Tuning a nanobody against an alpha-L-rhamnosidase C-terminal domain

The starting design was a 120-residue nanobody set against the strands and neighbouring loops of an alpha-L-rhamnosidase C-terminal domain-containing protein from Actinomycetes. All structures and outcomes here were computed, and none was confirmed by experiment.

Target sequence: MLEGVLGVTVTGAGGSTVRIAPADAGLDHAVGTQWTERGQVGVDWTRTPHWVNTMVDVPVNVTATIALSVVPGSDYHLAGADVWYLGVQDGRALSRVGSGRSTSMAHQQH

Starting nanobody: QVQLQESGGGLVQPGGSLRLSCAASGLIDDNVAWSWYRQAPGKERELVATTNNPADYKQYADSVKGRFTISRDNAKNTVSLQMNSLKPEDTAVYYCNLLLARVYGDDDYWGQGTQVTVSS

Residues are numbered sequentially along each chain, without an antibody numbering scheme.

The nanobody used its framework as well as its three binding loops, CDR1 to CDR3. Its A33, L47, T50, N52, Y57, Q59 and A61 covered the target's hydrophobic stretch of W84, Y85 and L86. Binder N31 and A101 met target Q89, while binder Y37, N97 and D108 made polar contacts with target R96. Elsewhere, binder D106 paired with target R19, and framework residue E44 reached the target's loops at V60, N61 and S99.

1. The first change was D106→L in CDR3, where the aspartate lay against target R19 and formed a salt bridge with it. The prediction was a probable impairment of binding relative to the starting design. The variant could not be placed reliably on the target. Leucine cannot pair with arginine's positive charge, which may explain the loss.

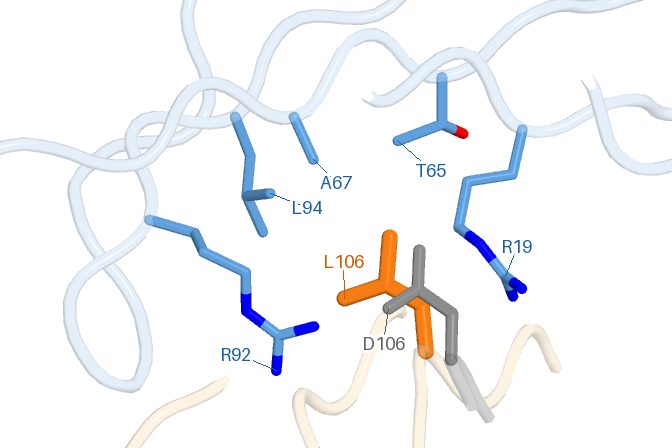
D106→L with target R19, T65, A67, R92 and L94; in the close-ups, the old side chain is gray, the new one orange and the target's residues blue. In every panel, a dashed line is a polar contact in that particular model; the text goes by what most predictions agree on, which may be fewer bonds.

2. Y104→Q replaced a CDR3 tyrosine that had no lasting contact with the target. As a result, predicted affinity was neither gained nor lost, and the starting design stayed. Glutamine found no regular partner either, suggesting that this side chain contributed little to the interface.

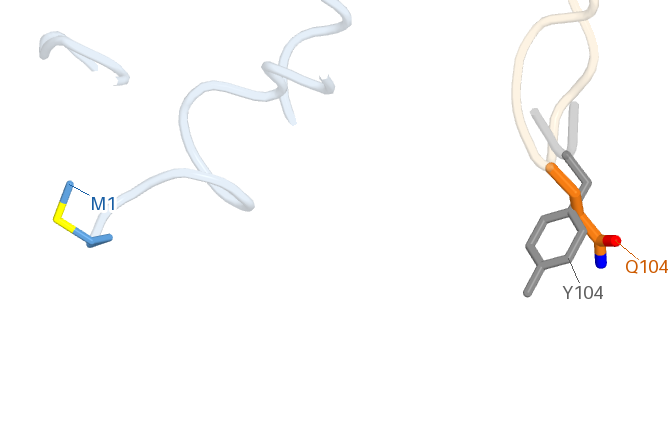
Y104→Q, shown with target M1.

3. N52→L + D106→Q altered the salt bridge partner of target R19 and a CDR2 asparagine that rested on target L86 and hydrogen-bonded to its backbone. This binder was predicted to hold the target more loosely than the starting design. No dependable arrangement of the complex emerged. Losing either the asparagine's polar group or the aspartate's charge could have been responsible.

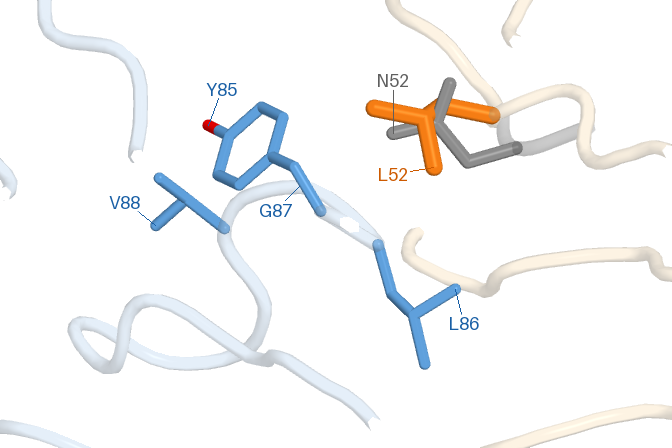
N52→L beside target Y85, L86, G87 and V88.

4. V32→A + L100→F changed a CDR1 residue and a CDR3 residue, each of which only grazed target Q89. The variant's predicted affinity increased, making it the best design so far, and both changes were carried forward. The new residues still only brushed Q89, but binder N31 went from leaning on it to hydrogen-bonding with it through the backbone. The loops may have settled differently, though the contacts explain little and neither change can be credited alone.

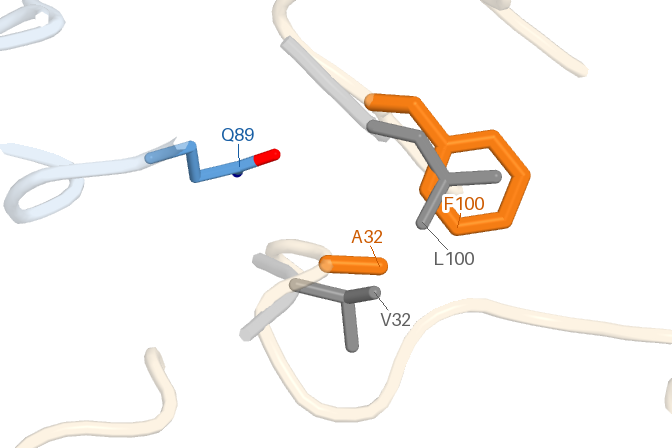
V32→A + L100→F with target Q89.

5. Q59→F replaced a CDR2 glutamine that lay against target W84 and Y85 and hydrogen-bonded to the Y85 backbone. Following this change, the target was expected to be bound far worse than by the best design so far. The binder's position became uncertain. An aromatic ring might seem suited to these aromatic neighbours, but it cannot make glutamine's hydrogen bond and may have been too bulky.

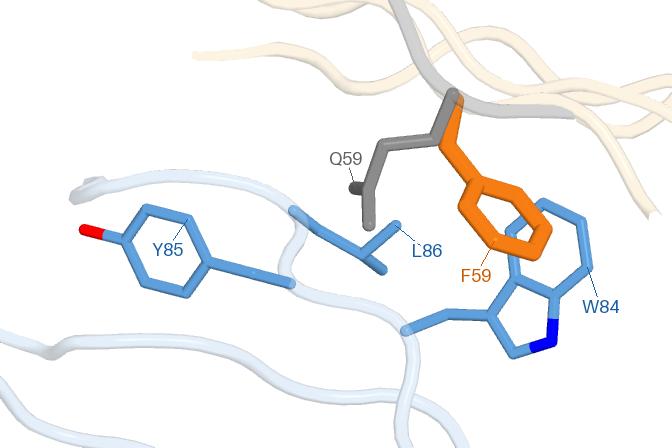
Q59→F, laid onto the earlier design's pose, with target W84, Y85 and L86.

6. N31→D put a negative charge on the CDR1 residue whose backbone hydrogen-bonded to target Q89. With it installed, the nanobody was modelled as an equivalent binder, and the change was not kept. D31 retained the bond, as expected for a backbone contact, and also rested against Q89. That may have been offset elsewhere, since binder L47 lost touch with target R96 and binder N52 lost its bond to target L86.

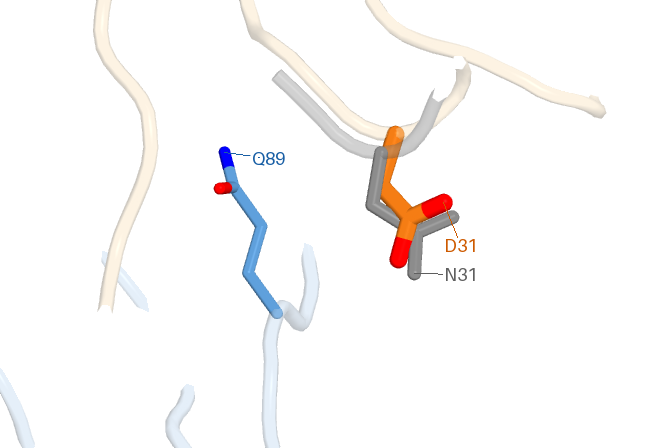
N31→D next to target Q89.

7. L99→S put a small polar side chain in place of a CDR3 leucine whose backbone hydrogen-bonded to target Q89. A large impairment was the probable effect, according to the prediction. No convincing binding position was found. Serine has the same backbone groups, so the leucine side chain presumably mattered, perhaps by covering the nearby target L86 and L94 or by supporting the loop.

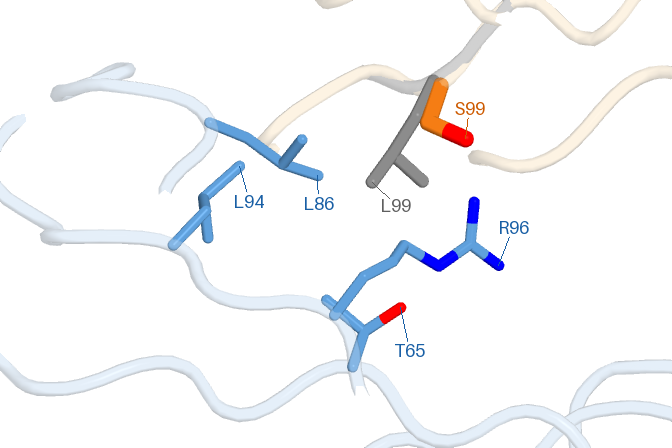
L99→S, laid onto the earlier design's pose, with target T65, L86, L94 and R96.

8. A33→R + L99→D introduced charges at a CDR1 alanine that touched target L86 and at the leucine whose backbone bonded to target Q89. As a result, a great deal of predicted affinity was lost. The modelled complex was too uncertain to read for contacts. Arginine may have crowded L86, and aspartate may have been poorly suited to a partly hydrophobic site, but their effects could not be separated.

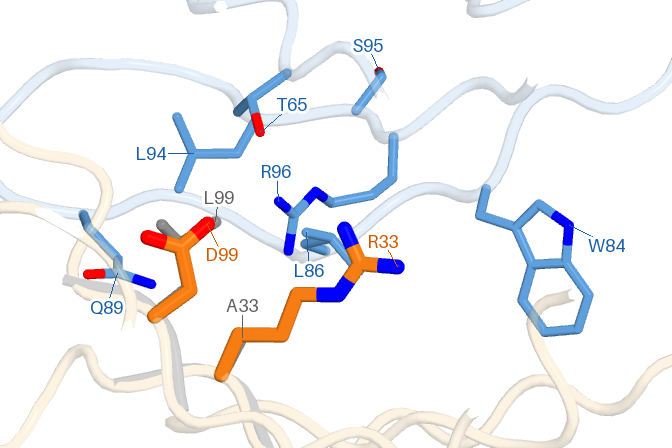
A33→R + L99→D, laid onto the earlier design's pose, with target residues including W84, L86, Q89, L94 and R96.

9. N52→T changed only the CDR2 asparagine that sat on target L86 and bonded to its backbone. This nanobody was predicted to bind more loosely than the best design so far, and it had no well-defined placement. Threonine is polar but shorter and branched, so asparagine's reach and shape may have been what suited the edge of this strand.

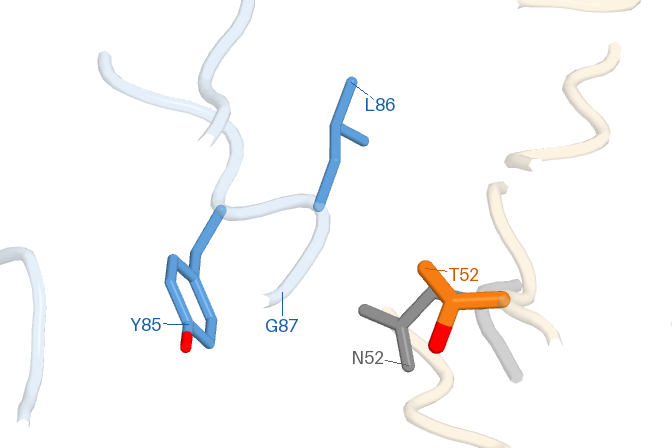
N52→T beside target Y85, L86 and G87.

10. L99→G + R102→M changed the CDR3 leucine with the backbone bond to target Q89 and an arginine that only skimmed target R19 and R92. The variant's computed affinity decreased sharply, and its contacts could not be assigned with confidence. Removal of the leucine side chain was the likelier cause, given design 7, although methionine was not tested alone.

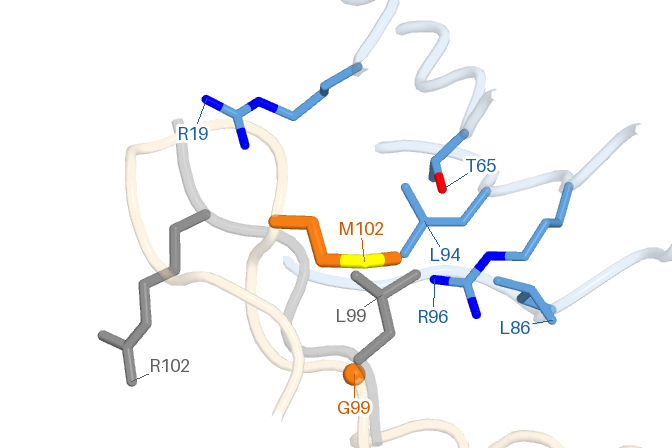
L99→G + R102→M with target R19, T65, L86, L94 and R96.

11. A101→Y enlarged a CDR3 alanine that touched target Q89 and L94 and made a backbone hydrogen bond to Q89. Following this change, the target was predicted to be bound better than by the best design so far, and Y101 was carried forward. Tyrosine kept those contacts, reached target R19, A67 and R92, and hydrogen-bonded to R92. At target R96, binder Y37 made a hydrogen bond while binder L47 lost contact. The ring probably filled space that alanine had left empty, with its hydroxyl suiting the polar rim.

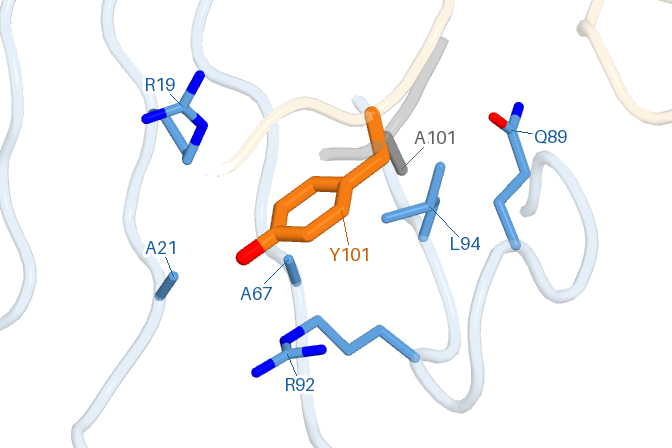
A101→Y among target R19, A21, A67, Q89, R92 and L94.

12. L99→Q exchanged the leucine, still bonded through its backbone to target Q89, for a polar residue of similar size. With it installed, the nanobody was predicted to be a far inferior binder. Yet Q99 kept that bond and added a hydrogen bond to target R96, and binder L47 regained contact with R96. The contacts do not explain the drop. Possibly the new bond could not repay the cost of burying an amide in place of a hydrophobic group.

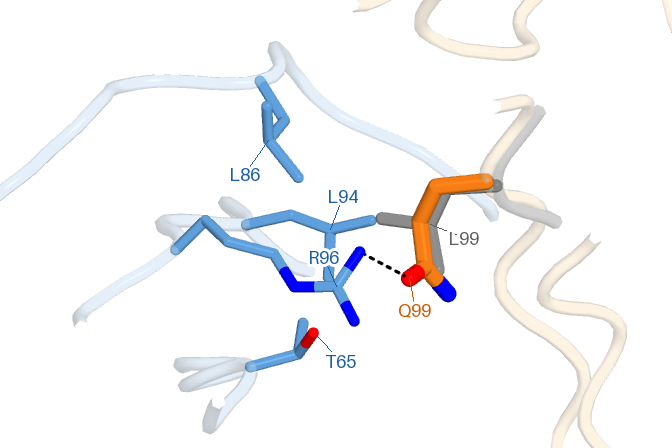
L99→Q with target T65, L86, L94 and R96.

13. R102→L removed the charge from a CDR3 residue that by now hydrogen-bonded to target R19 through its backbone. The computed effect was a probable wash, so R102 stayed. Leucine made the same bond, suggesting that the main chain did the work here.

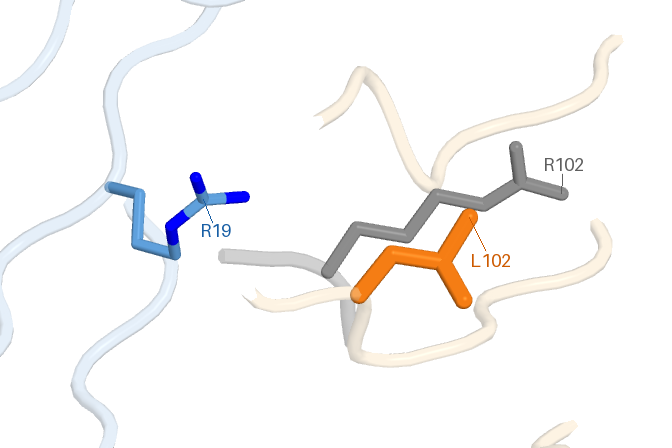
R102→L beside target R19.

14. N31→A trimmed the CDR1 asparagine whose backbone bonded to target Q89. As a result, predicted affinity was gained, and A31 became part of the best design so far. Alanine itself hardly reached Q89, but binder A32 now rested on that residue, and binder L99 traded its backbone bond to Q89 for packing against target R96. Binder T50 and Y57 lost contact with target L86 and Y85, respectively. The smaller side chain may have let the surrounding loops seat more favorably.

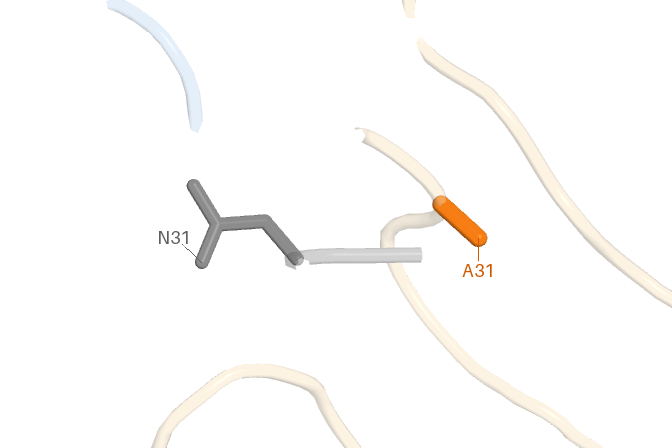
N31→A, with the old binder laid onto the new pose and no target residue close enough to be drawn.

15. D56→G + Y101→D changed a CDR2 aspartate with no persistent target contact and the tyrosine nestled among target R19, A67, Q89, R92 and L94. This binder was expected to hold the target more loosely than the best design so far. D101 formed a salt bridge with R92 and still touched L94, but the rest of the tyrosine's packing disappeared, as did binder A32's contact with target Q89. A charge pair probably could not replace the ring's broad coverage, though glycine may also have loosened CDR2.

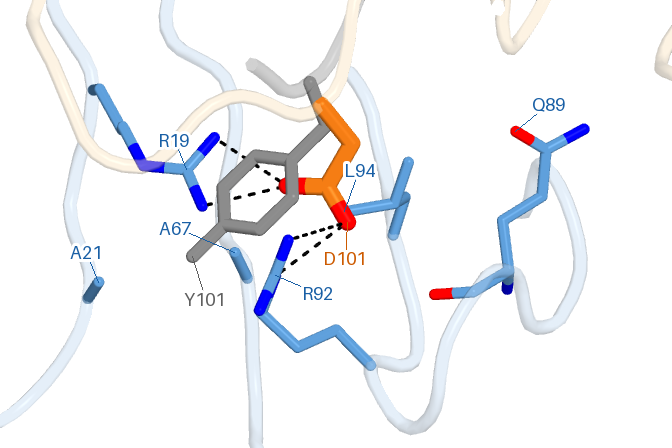
Y101→D among target R19, A21, A67, Q89, R92 and L94.

16. F100→D replaced a CDR3 phenylalanine that had no consistent contact with the target at this stage. The variant's predicted affinity decreased. D100 and the backbone of binder Y101 both gained hydrogen bonds to target Q89, and binder T50 returned to target L86. However, binder L99 came away from target R96, and binder R102 lost its bond to target R19. Phenylalanine may have helped indirectly, by holding CDR3 in shape.

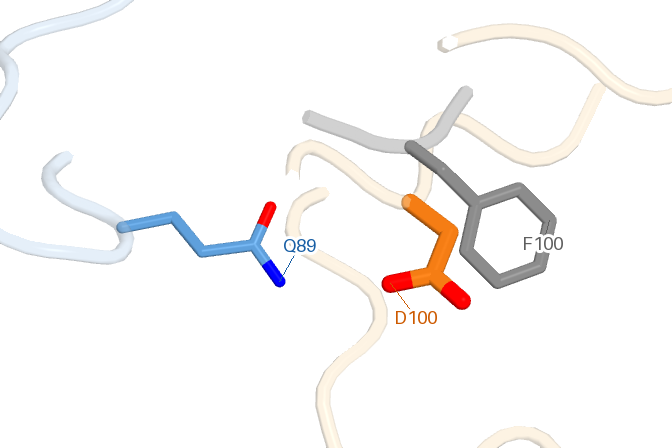
F100→D next to target Q89.

17. A31→T put a branched, polar side chain where alanine made only glancing contact with target Q89. Following this change, the target was predicted to be bound worse than by the best design so far. T31 restored the backbone bond to Q89, but the packing of binder A32 on target Q89 and binder L99 on target R96 vanished. CDR2 gained some packing while its N52 lost the bond to target L86. This partly reversed the shift in design 14, suggesting that the seating allowed by alanine was worth more than the restored bond.

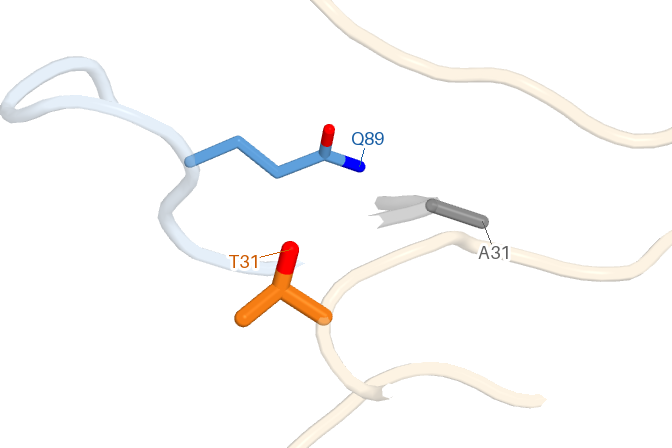
A31→T with target Q89, the old binder laid onto the new pose.

18. L99→Y + F100→D changed the leucine lying against target R96 and the adjacent phenylalanine, which had no stable target partner. With both installed, the nanobody was modelled as an inferior binder. Y99 spread across target T65, L86, L94 and R96 and made a backbone bond to Q89, which D100 scarcely touched. Among other shifts, binder A32 left target Q89 and binder N52 lost its bond to target L86. Since F100→D was unfavorable alone, the loss cannot be pinned on tyrosine, but its wider contacts did not rescue the pair.

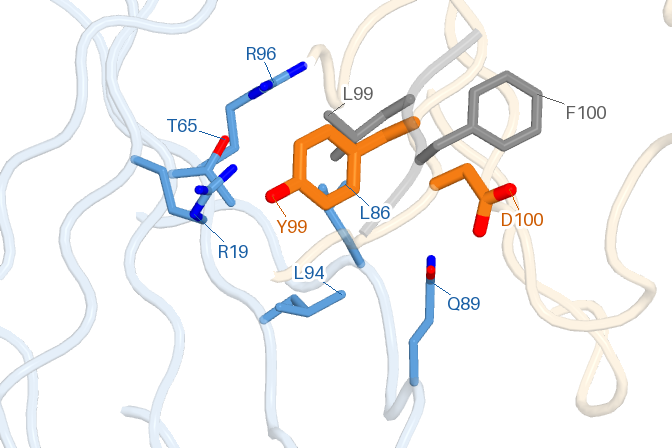
L99→Y + F100→D with target R19, T65, L86, Q89, L94 and R96.

The best design overall was design 14, carrying N31→A + V32→A + L100→F + A101→Y. It was predicted to bind far better than the starting nanobody, with moderate confidence in the modelled interface.

Final nanobody: QVQLQESGGGLVQPGGSLRLSCAASGLIDDAAAWSWYRQAPGKERELVATTNNPADYKQYADSVKGRFTISRDNAKNTVSLQMNSLKPEDTAVYYCNLLFYRVYGDDDYWGQGTQVTVSS

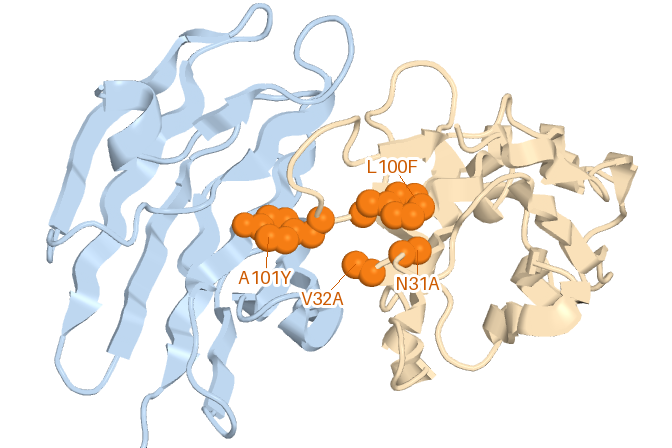
The whole final complex, with the target in pale blue, the binder in pale orange and the side chains that differ from the start as orange spheres.

For this target, the predictions favor a binder that covers the exposed hydrophobic strand residues and gives the surrounding arginines polar partners. In the final design, binder L47, T50, Q59 and A61 covered target W84, and binder A33 and N52 covered target L86. Binder Y37 and D108 engaged target R96, binder D107 supplied the salt bridge to target R19, and binder E44 held the target loops at N61 and S99. Many of these positions were never varied, so their roles rest on the modelled structure alone.

Among the binder positions that were varied, the predictions favor tyrosine at 101 to span the patch between target R19, R92 and L94, and hydrophobic leucine at 99 beside target R96. They favor the amides N52 and Q59, which can hydrogen-bond to the target's strand backbone, and a small alanine at 31. A32 and F100 were favored as a pair, while 102 and 104 each tolerated the single change tried there.

The clearest thing to avoid is a tiny, polar or charged replacement for binder L99, as every design with glycine, serine, glutamine or aspartate there had far weaker predicted binding. The predictions also argue against phenylalanine at 59, threonine at 31 or 52, aspartate at 100 and leucine at 106. An added hydrogen bond or salt bridge was no guarantee of improvement, since several designs gained one and still lost predicted affinity.